# Reviewing an antibody Fv against chorismate mutase

A glutamate set between a leucine and a valine stands out on the helical face of bacterial chorismate mutase, the target of this antibody Fv. All structures and binding outcomes here are computational predictions, and none comes from an assay.

Target sequence: MKAVRGATVSTGNTENEILDATKELLEKILEVNNIESTKIVSVIFTSTSDVTACFPGKAVREMGFTDISVIDTLAPYIKDDIPLCIRLLLYVNTDTKLNHLYLREAKKLRPDR

Starting Fv: VH: QVQLVQSGAEVKKPGSSVKVSCKASGGTDRSISISWVRQAPGQGLEWMGWIIDGNDFTNYAQKFQGRVIITADESSNTAYMELNSLKSEDTAVYYCAKLTFYYKDGGKTQYIQALNIWGQGTMVTVSS VL: DIVLTQTPLSLPVSLGDQASISCRSSQSLLHSNGNTNLHWYLQKPGQSPKLLIYKVSNRFSGVPDRFSGSGSGTDFTLKISRVEAEDLGVYFCSQKDEDGRLTFGAGTKLELK

Computed backbone of the complex, before any changes:
Amino acid sequence: MKAVRGATVSTGNTENEILDATKELLEKILEVNNIESTKIVSVIFTSTSDVTACFPGKAVREMGFTDISVIDTLAPYIKDDIPLCIRLLLYVNTDTKLNHLYLREAKKLRPDR
Amino acid sequence: QVQLVQSGAEVKKPGSSVKVSCKASGGTDRSISISWVRQAPGQGLEWMGWIIDGNDFTNYAQKFQGRVIITADESSNTAYMELNSLKSEDTAVYYCAKLTFYYKDGGKTQYIQALNIWGQGTMVTVSS
Amino acid sequence: DIVLTQTPLSLPVSLGDQASISCRSSQSLLHSNGNTNLHWYLQKPGQSPKLLIYKVSNRFSGVPDRFSGSGSGTDFTLKISRVEAEDLGVYFCSQKDEDGRLTFGAGTKLELK
């Protein structure tokens, strides 16, 4: 079992904007890594405090992934953090190397090393 | 509904390069995920490669490795395919297409992973 | 690269006939996750390809039930129970491997007589 990290930003603090951003992030992580949803064990979301209109984890159910364990958490406050940032840690039953995915303004979170 | 609109037909000389554009519109996606597929006259489809997330992740078919460059401009929601060192056998219609990863039908998720949205095609003719 | 071999390359029919098109892969398309990403497309003259069948046997939205797909491992079949004029064109099988690479069969032209 391996884990993959991802992050994106929402265009604003509405339910539709948060769900659209989260669905895009999930879809791209699955696409880049060629992951079938049946291989996903769990997803942990952590979002900045300005994400208040809905749980990003709701996107998982709306995509029809009903067998995946999901939890939403609050990101720690960091003074210079990216606003409206949605991060995830995805646990996958695989032996393949996984590519972490950072979209839009969240590309600043991509590790240098 | 996502639509893919490609640049117009081009006539090129052998040894030159071509760069075809593919603009996506009508969707909610903020990043680019585009495959390029070509079809020579009277022939089948050949997958050339894909780009995901605006230049960060590319994958090229072995046949085109070293000759094809697929790029994207996130600000204009446009993908590009550049094919270098053109030969007459590169004469073809070049399509961009979008991978649909999942499809929800009647409350059930269907796991697709197929190219279901295609651009109109761009004819590239390579002749002396 | 996985080679897909379609037979026949040309299939003359009368309207109302049954039609059967074969696609054989150079290696098993059964992925480690139990899925098979073998798809069928129809390309009508002057048009872009359109998805008909995904993952061996699933009809895409709006595809008539006269189309059916079957097969496993290396051998796959597309059947049309009663050919209509709108079904004429070139049929392609395609696959997406575990590395995310795609290949296509050479096509089968379904044509009158």

Binder residues carry HC or LC for the heavy or light chain, numbered sequentially along each, and unprefixed residues belong to the target. That glutamate, E31, initially contacts HC S33, HC I52, HC L99 and HC F101. Each round mutates the best design so far, called the parent.

## 1. HC D53W and HC Y102F

Set against the parent, this variant is predicted to be a weaker binder. HC D53 in CDR-H2 rests against L101 and L103 on a target strand, whereas tryptophan finds no stable contact and the pose shifts. In CDR-H3, phenylalanine keeps the tyrosine's contacts with E27 and M63, so the bulky indole is the likelier problem.

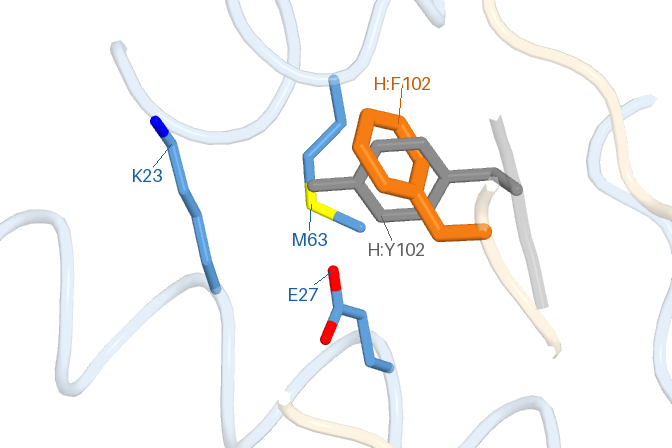
HC Y102F near K23, E27 and M63, with the old side chain gray, the new one orange and target residues blue. Each close-up shows one of several predicted models, with close polar atoms joined by dashes; the text goes by what most predictions agree on, which may be fewer bonds.

## 2. HC S31E and HC Y102R

This variant is modelled to engage the target far less strongly than the parent, and no reliable pose emerges. HC S31 in CDR-H1 hydrogen-bonds to E24, which a glutamate would probably repel. Arginine also removes the ring lying against E27 and M63. Either change could be responsible.

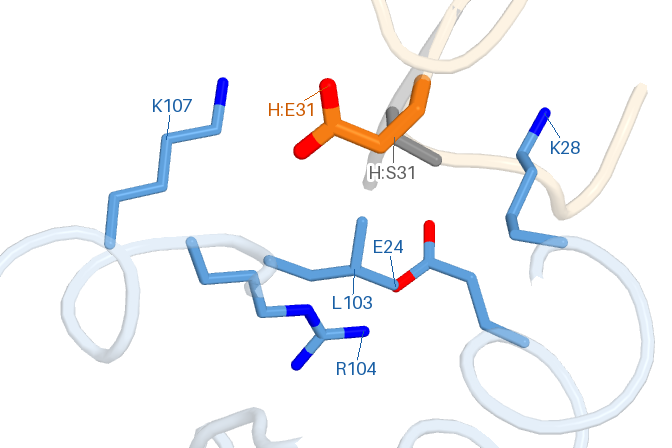
HC S31E with target residues E24, K28, L103, R104 and K107.

## 3. HC D53N and LC N35D

The variant is predicted to bind about as well as the parent, which stays in place. Asparagine at HC 53 keeps the contacts with L101 and L103 and adds a hydrogen bond to the backbone of target Y102. In CDR-L1, aspartate replaces a hydrogen bond to E36 with a clash of like charges. A gain and a loss may be cancelling.

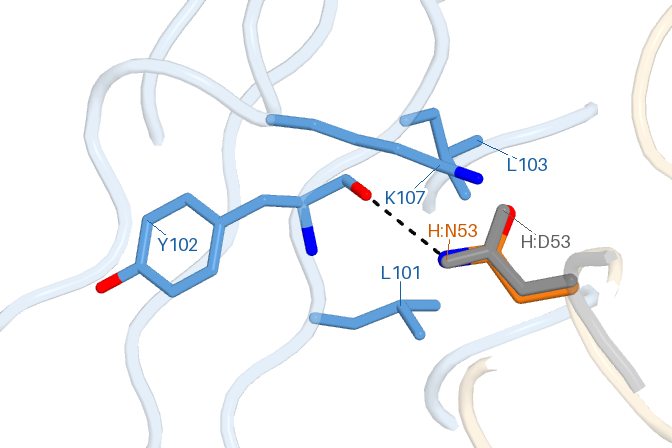
HC D53N beside target L101, Y102, L103 and K107.

## 4. HC F57S and HC T109F

Mutant versus parent, the prediction is far worse, with no trustworthy pose. HC F57 in CDR-H2 covers V32, N99 and L101, a largely hydrophobic patch that serine is probably too small and polar to fill. HC T109 in CDR-H3 only grazes M63 and G64, and whether a ring fits there is unresolved.

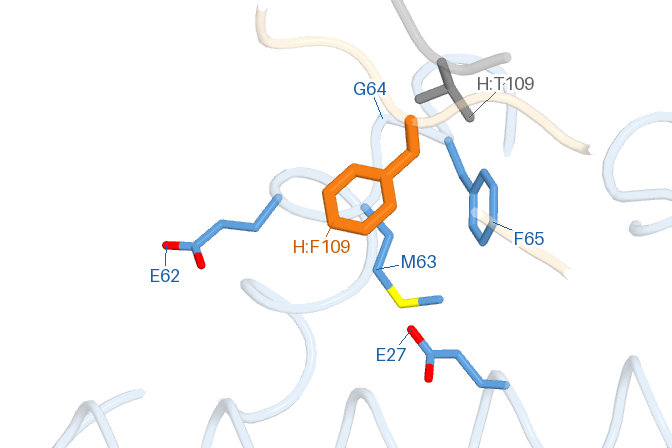
HC T109F, laid onto the parent's pose, near E27, E62, M63, G64 and F65.

## 5. HC D53Y and HC G54P

The computed verdict is a severely impaired binder, which the model cannot place with confidence. Tyrosine puts another large ring where aspartate meets L101 and L103. Proline replaces a glycine that brushes K107, and it may restrict the CDR-H2 backbone too much.

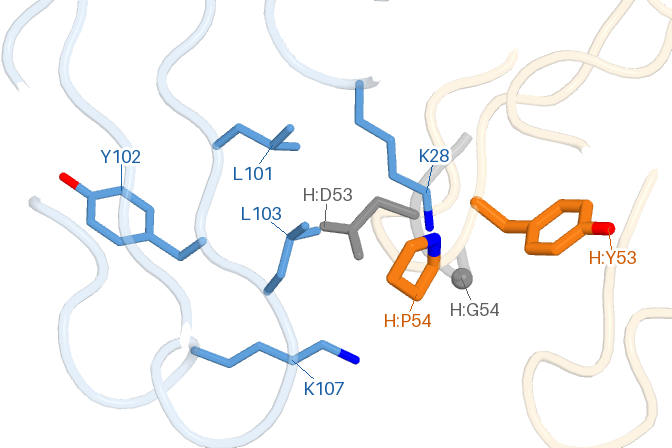
HC D53Y and HC G54P near target K28, L101, Y102, L103 and K107.

## 6. HC T109L and LC K55T

Compared with the parent, this variant is a weaker predicted binder. Leucine makes fuller contact with M63, but threonine in CDR-L2 gives up the lysine's salt bridge to E36. HC Y111 also loses its hydrogen bond to the I35 backbone. The added hydrophobic contact apparently does not cover these polar losses.

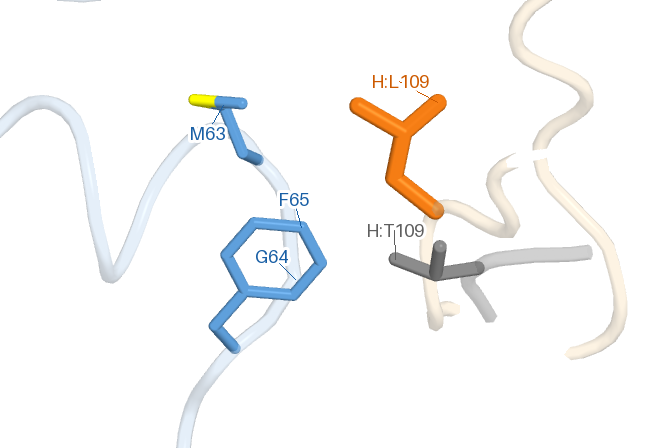
HC T109L next to M63, G64 and F65.

## 7. HC D53Q and HC F57M

In the model, this variant engages the target less strongly than the parent. Glutamine leaves L101 and L103 and only skims K28. Methionine retains V32 and N99 but misses L101, so both positions let go of the strand, a plausible cause. The salt bridge from HC D29 to K28 disappears too.

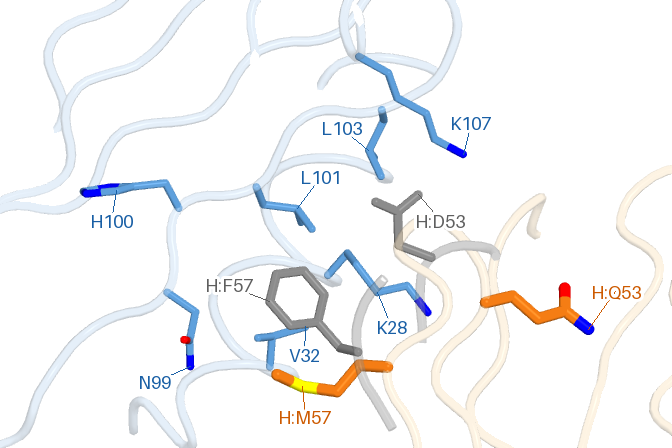
HC F57M and HC D53Q with K28, V32, N99, H100, L101, L103 and K107.

## 8. HC Y111L and LC N37Y

This variant is expected to bind worse than the parent. Leucine in CDR-H3 still touches E36 but has no hydroxyl to offer, and the hydrogen bond to the I35 backbone is lost. The new CDR-L1 tyrosine makes only glancing contact with E36, where the asparagine had no steady partner, and seems to add little.

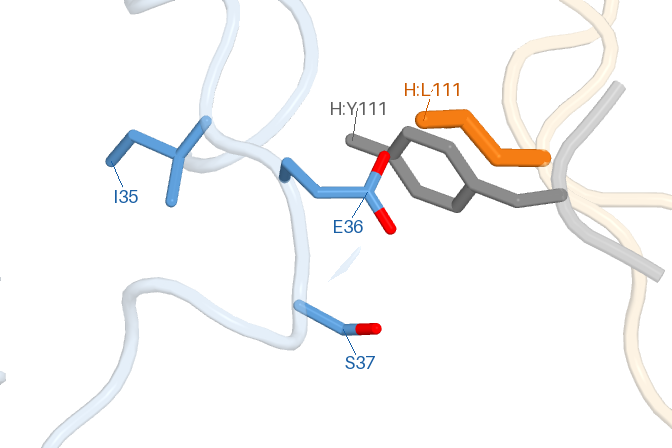
HC Y111L beside I35, E36 and S37.

## 9. HC D29P and LC L38I

Measured by prediction against the parent, the mutant comes out worse. HC D29 in CDR-H1 sits near the acidic E24 and E27 but forms a salt bridge with K28. Proline removes both the repulsion and the bridge, and neighbouring HC R30 loses its backbone hydrogen bond to E24. LC 38 has no stable target contact in either form, which points suspicion at the proline.

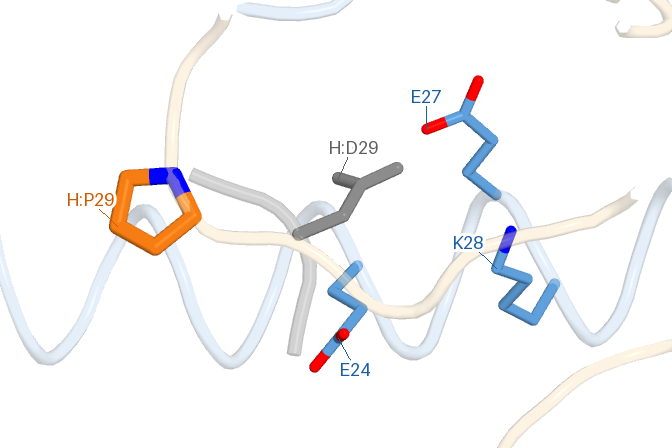
HC D29P facing E24, E27 and K28.

## 10. HC R30N and HC F101D

The modelled verdict is a heavily impaired binder without a dependable pose. HC R30 reaches the V9 backbone, T11 and R104, a span asparagine is unlikely to match. HC F101 in CDR-H3 lies against L30 and E31, where aspartate would replace a hydrophobic ring with a charge that repels the glutamate.

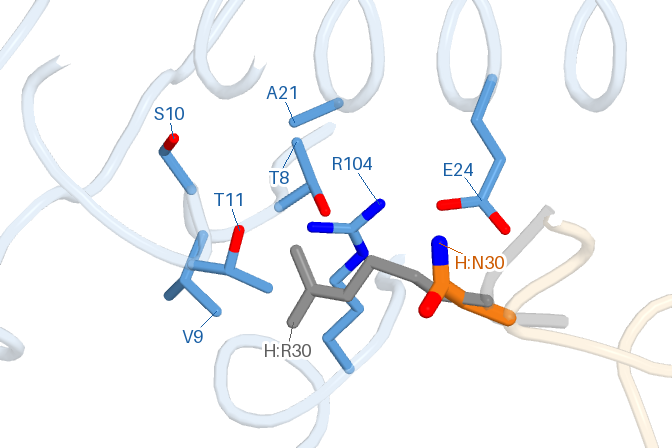
HC R30N among T8, V9, S10, T11, A21, E24 and R104.

## 11. HC D53Q and LC N37P

Relative to the parent, this variant is computed to be a weaker binder. Glutamine again abandons L101 and L103, this time hydrogen-bonding to K28 through its backbone, and the pose shifts. Proline at LC 37 makes no lasting contact. Both glutamine variants lose the HC D29 bridge to K28, suggesting that the longer side chain unsettles the adjacent loop.

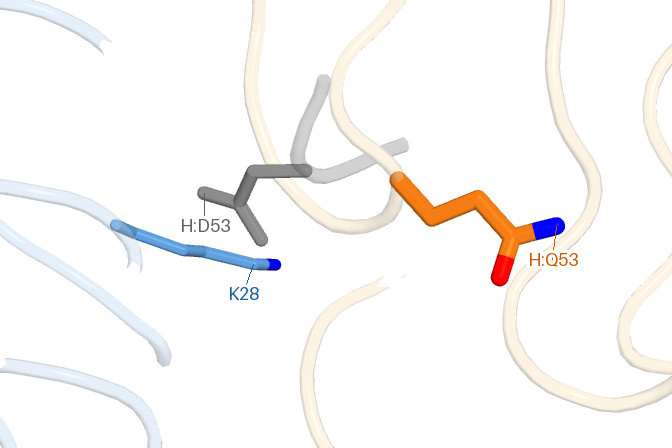
HC D53Q near K28, with the parent laid onto the new pose.

## 12. HC F57T, HC L99K and HC T109V

This variant is predicted to engage the target less strongly than the parent. Threonine keeps only V32 from the patch that phenylalanine covers. In CDR-H3, lysine adds a salt bridge to E31 and valine settles against M63 and G64. Those gains seem insufficient against the uncovered patch and the loss of CDR-H1 contacts with E24, K28 and R104.

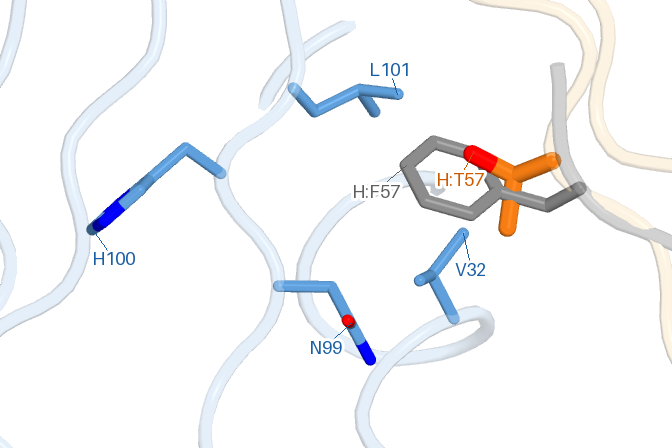
HC F57T over V32, N99, H100 and L101.

## 13. HC G54N and HC F101Y

This variant is predicted to bind better and becomes the parent, carrying both mutations forward. Tyrosine keeps a ring against L30 while trading contact with E31 for E27, and its hydroxyl may suit these polar surroundings. Asparagine at HC 54 has no steady target contact. HC S31 now nestles against E24 and K28 but loses a hydrogen bond, so the contacts do not clearly explain the gain.

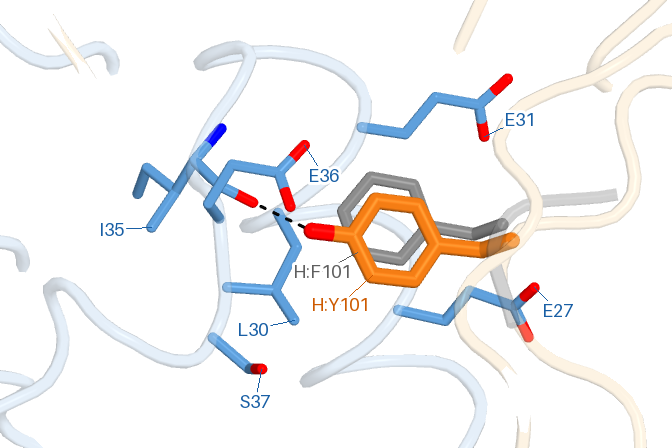
HC F101Y with E27, L30, E31, I35, E36 and S37.

## 14. HC Y102R and LC N33I

Mutant against the new parent, the prediction is far worse. Arginine forms a salt bridge with E27 but no longer lies against M63. Isoleucine in CDR-L1 loses the asparagine's contacts with E36 and K39. HC Y102R also appears in round 2, which suggests that charge is a poor substitute for the ring, though neither round isolates it.

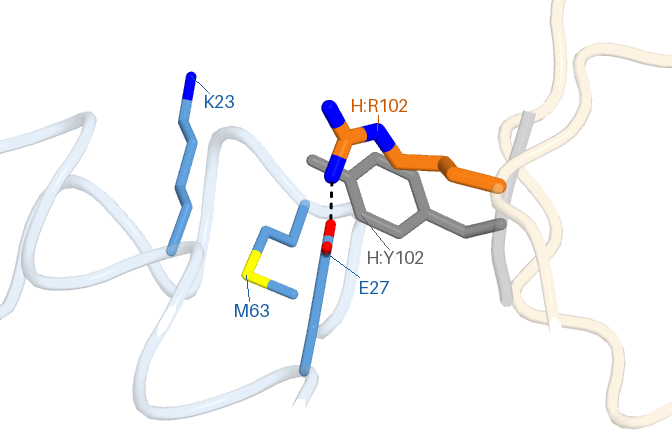
HC Y102R near K23, E27 and M63.

## 15. HC D29P and HC I52L

The computed verdict is a greatly impaired binder. Leucine in CDR-H2 keeps the isoleucine's contacts with E31 and V32. As in round 9, proline forfeits the K28 salt bridge, and the backbone bond from HC R30 to E24 goes with it. The repetition implicates the proline, although a cost from the leucine cannot be excluded.

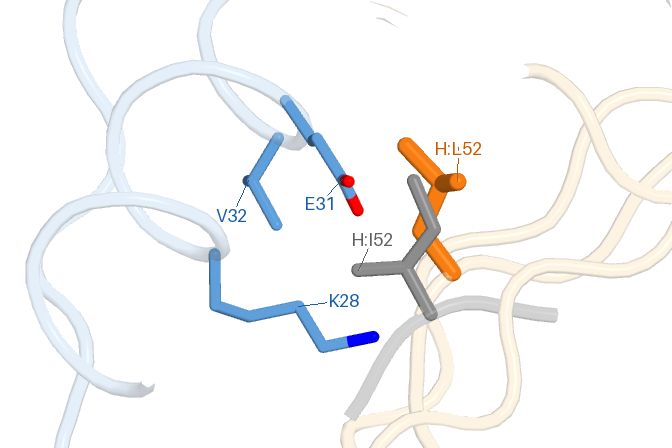
HC I52L against K28, E31 and V32.

## 16. HC D53A and HC Q113R

Set against the parent, this variant is a stronger predicted binder, and both mutations are kept. In CDR-H3, arginine turns the glutamine's hydrogen bond to E36 into a salt bridge and also hydrogen-bonds to N34, a natural fit for this acidic loop. Alanine gives up the salt bridge that HC D53 makes to K107 in this parent and only lightly touches L101 and L103. Small size may matter more than charge there, but the credit cannot be divided.

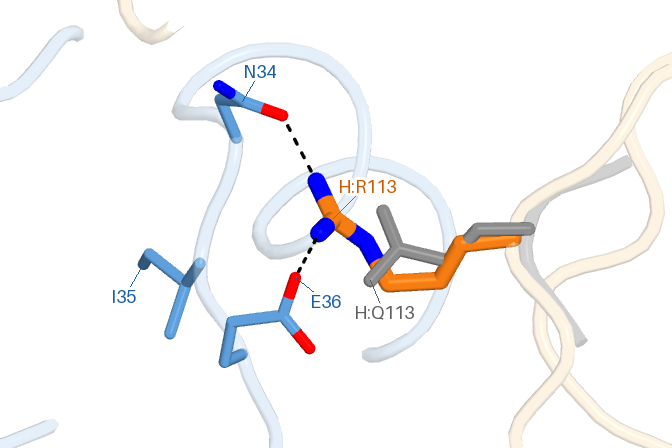
HC Q113R beside N34, I35 and E36.

## 17. HC Q110G, LC N37I and LC G100Q

This variant is modelled to engage the target more strongly than the parent, and all three mutations are retained. In CDR-L3, glycine barely reaches N34, whereas glutamine rests against it and hydrogen-bonds to the backbones of E31 and V32. Isoleucine at LC 37 gives up a hydrogen bond that the asparagine makes to E36 in this parent, and HC 110 has no stable contact before or after. HC Y101 gains contacts with E27 and E31. The new glutamine offers the most direct explanation, though it is not tested alone.

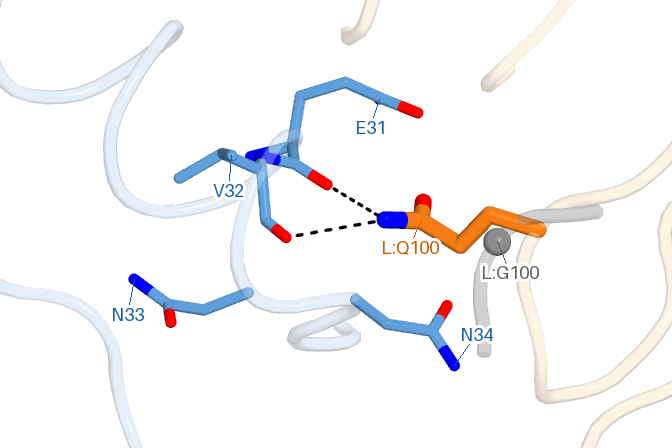
LC G100Q next to target E31, V32, N33 and N34.

## The resulting design

The best design is the round 17 variant, which has a confidently modelled interface and is predicted to bind far better than the start. It carries HC D53A, HC G54N, HC F101Y, HC Q110G, HC Q113R, LC N37I and LC G100Q.

Final Fv: VH: QVQLVQSGAEVKKPGSSVKVSCKASGGTDRSISISWVRQAPGQGLEWMGWIIANNDFTNYAQKFQGRVIITADESSNTAYMELNSLKSEDTAVYYCAKLTYYYKDGGKTGYIRALNIWGQGTMVTVSS VL: DIVLTQTPLSLPVSLGDQASISCRSSQSLLHSNGNTILHWYLQKPGQSPKLLIYKVSNRFSGVPDRFSGSGSGTDFTLKISRVEAEDLGVYFCSQKDEDQRLTFGAGTKLELK

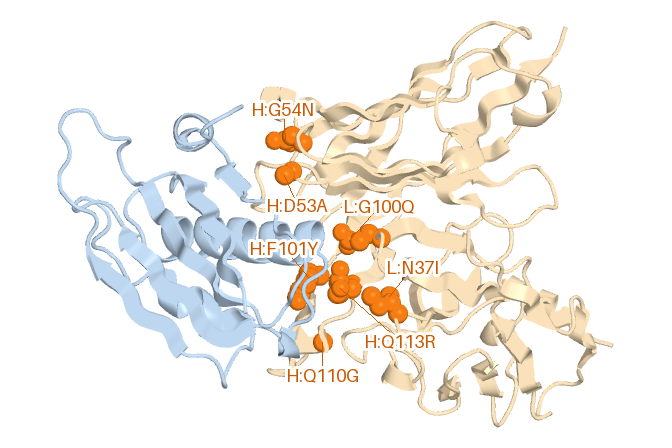
The whole final complex, with the target pale blue, the binder pale orange and side chains that differ from the start as orange spheres.

## What this target wants

The predictions favor positive charge and hydrogen-bond donors around E31, N34 and E36. HC R113 bridges both glutamates, LC K96 pairs with E31, and LC K55 and LC N35 hold E36. LC Q100 adds bonds to the target backbone.

They also favor aromatic rings on the hydrophobic patches: HC F57 over V32 and L101, HC Y101 against L30, HC Y102 against M63, and HC Y111 against F65. Tyrosines at HC 101 and HC 111 additionally hydrogen-bond to the target backbone. In CDR-H1, the preferred arrangement keeps HC D29 paired with K28, and HC R30 and HC S31 bonded to E24. HC 53 appears to suit a small residue.

The predictions argue against long or bulky side chains at HC 53, proline at HC 29 or HC 54, non-aromatic replacements for the interface rings, and new acids facing E24, E31 or E36. Every round combines mutations, so these preferences are inferences, best supported where the same pattern recurs.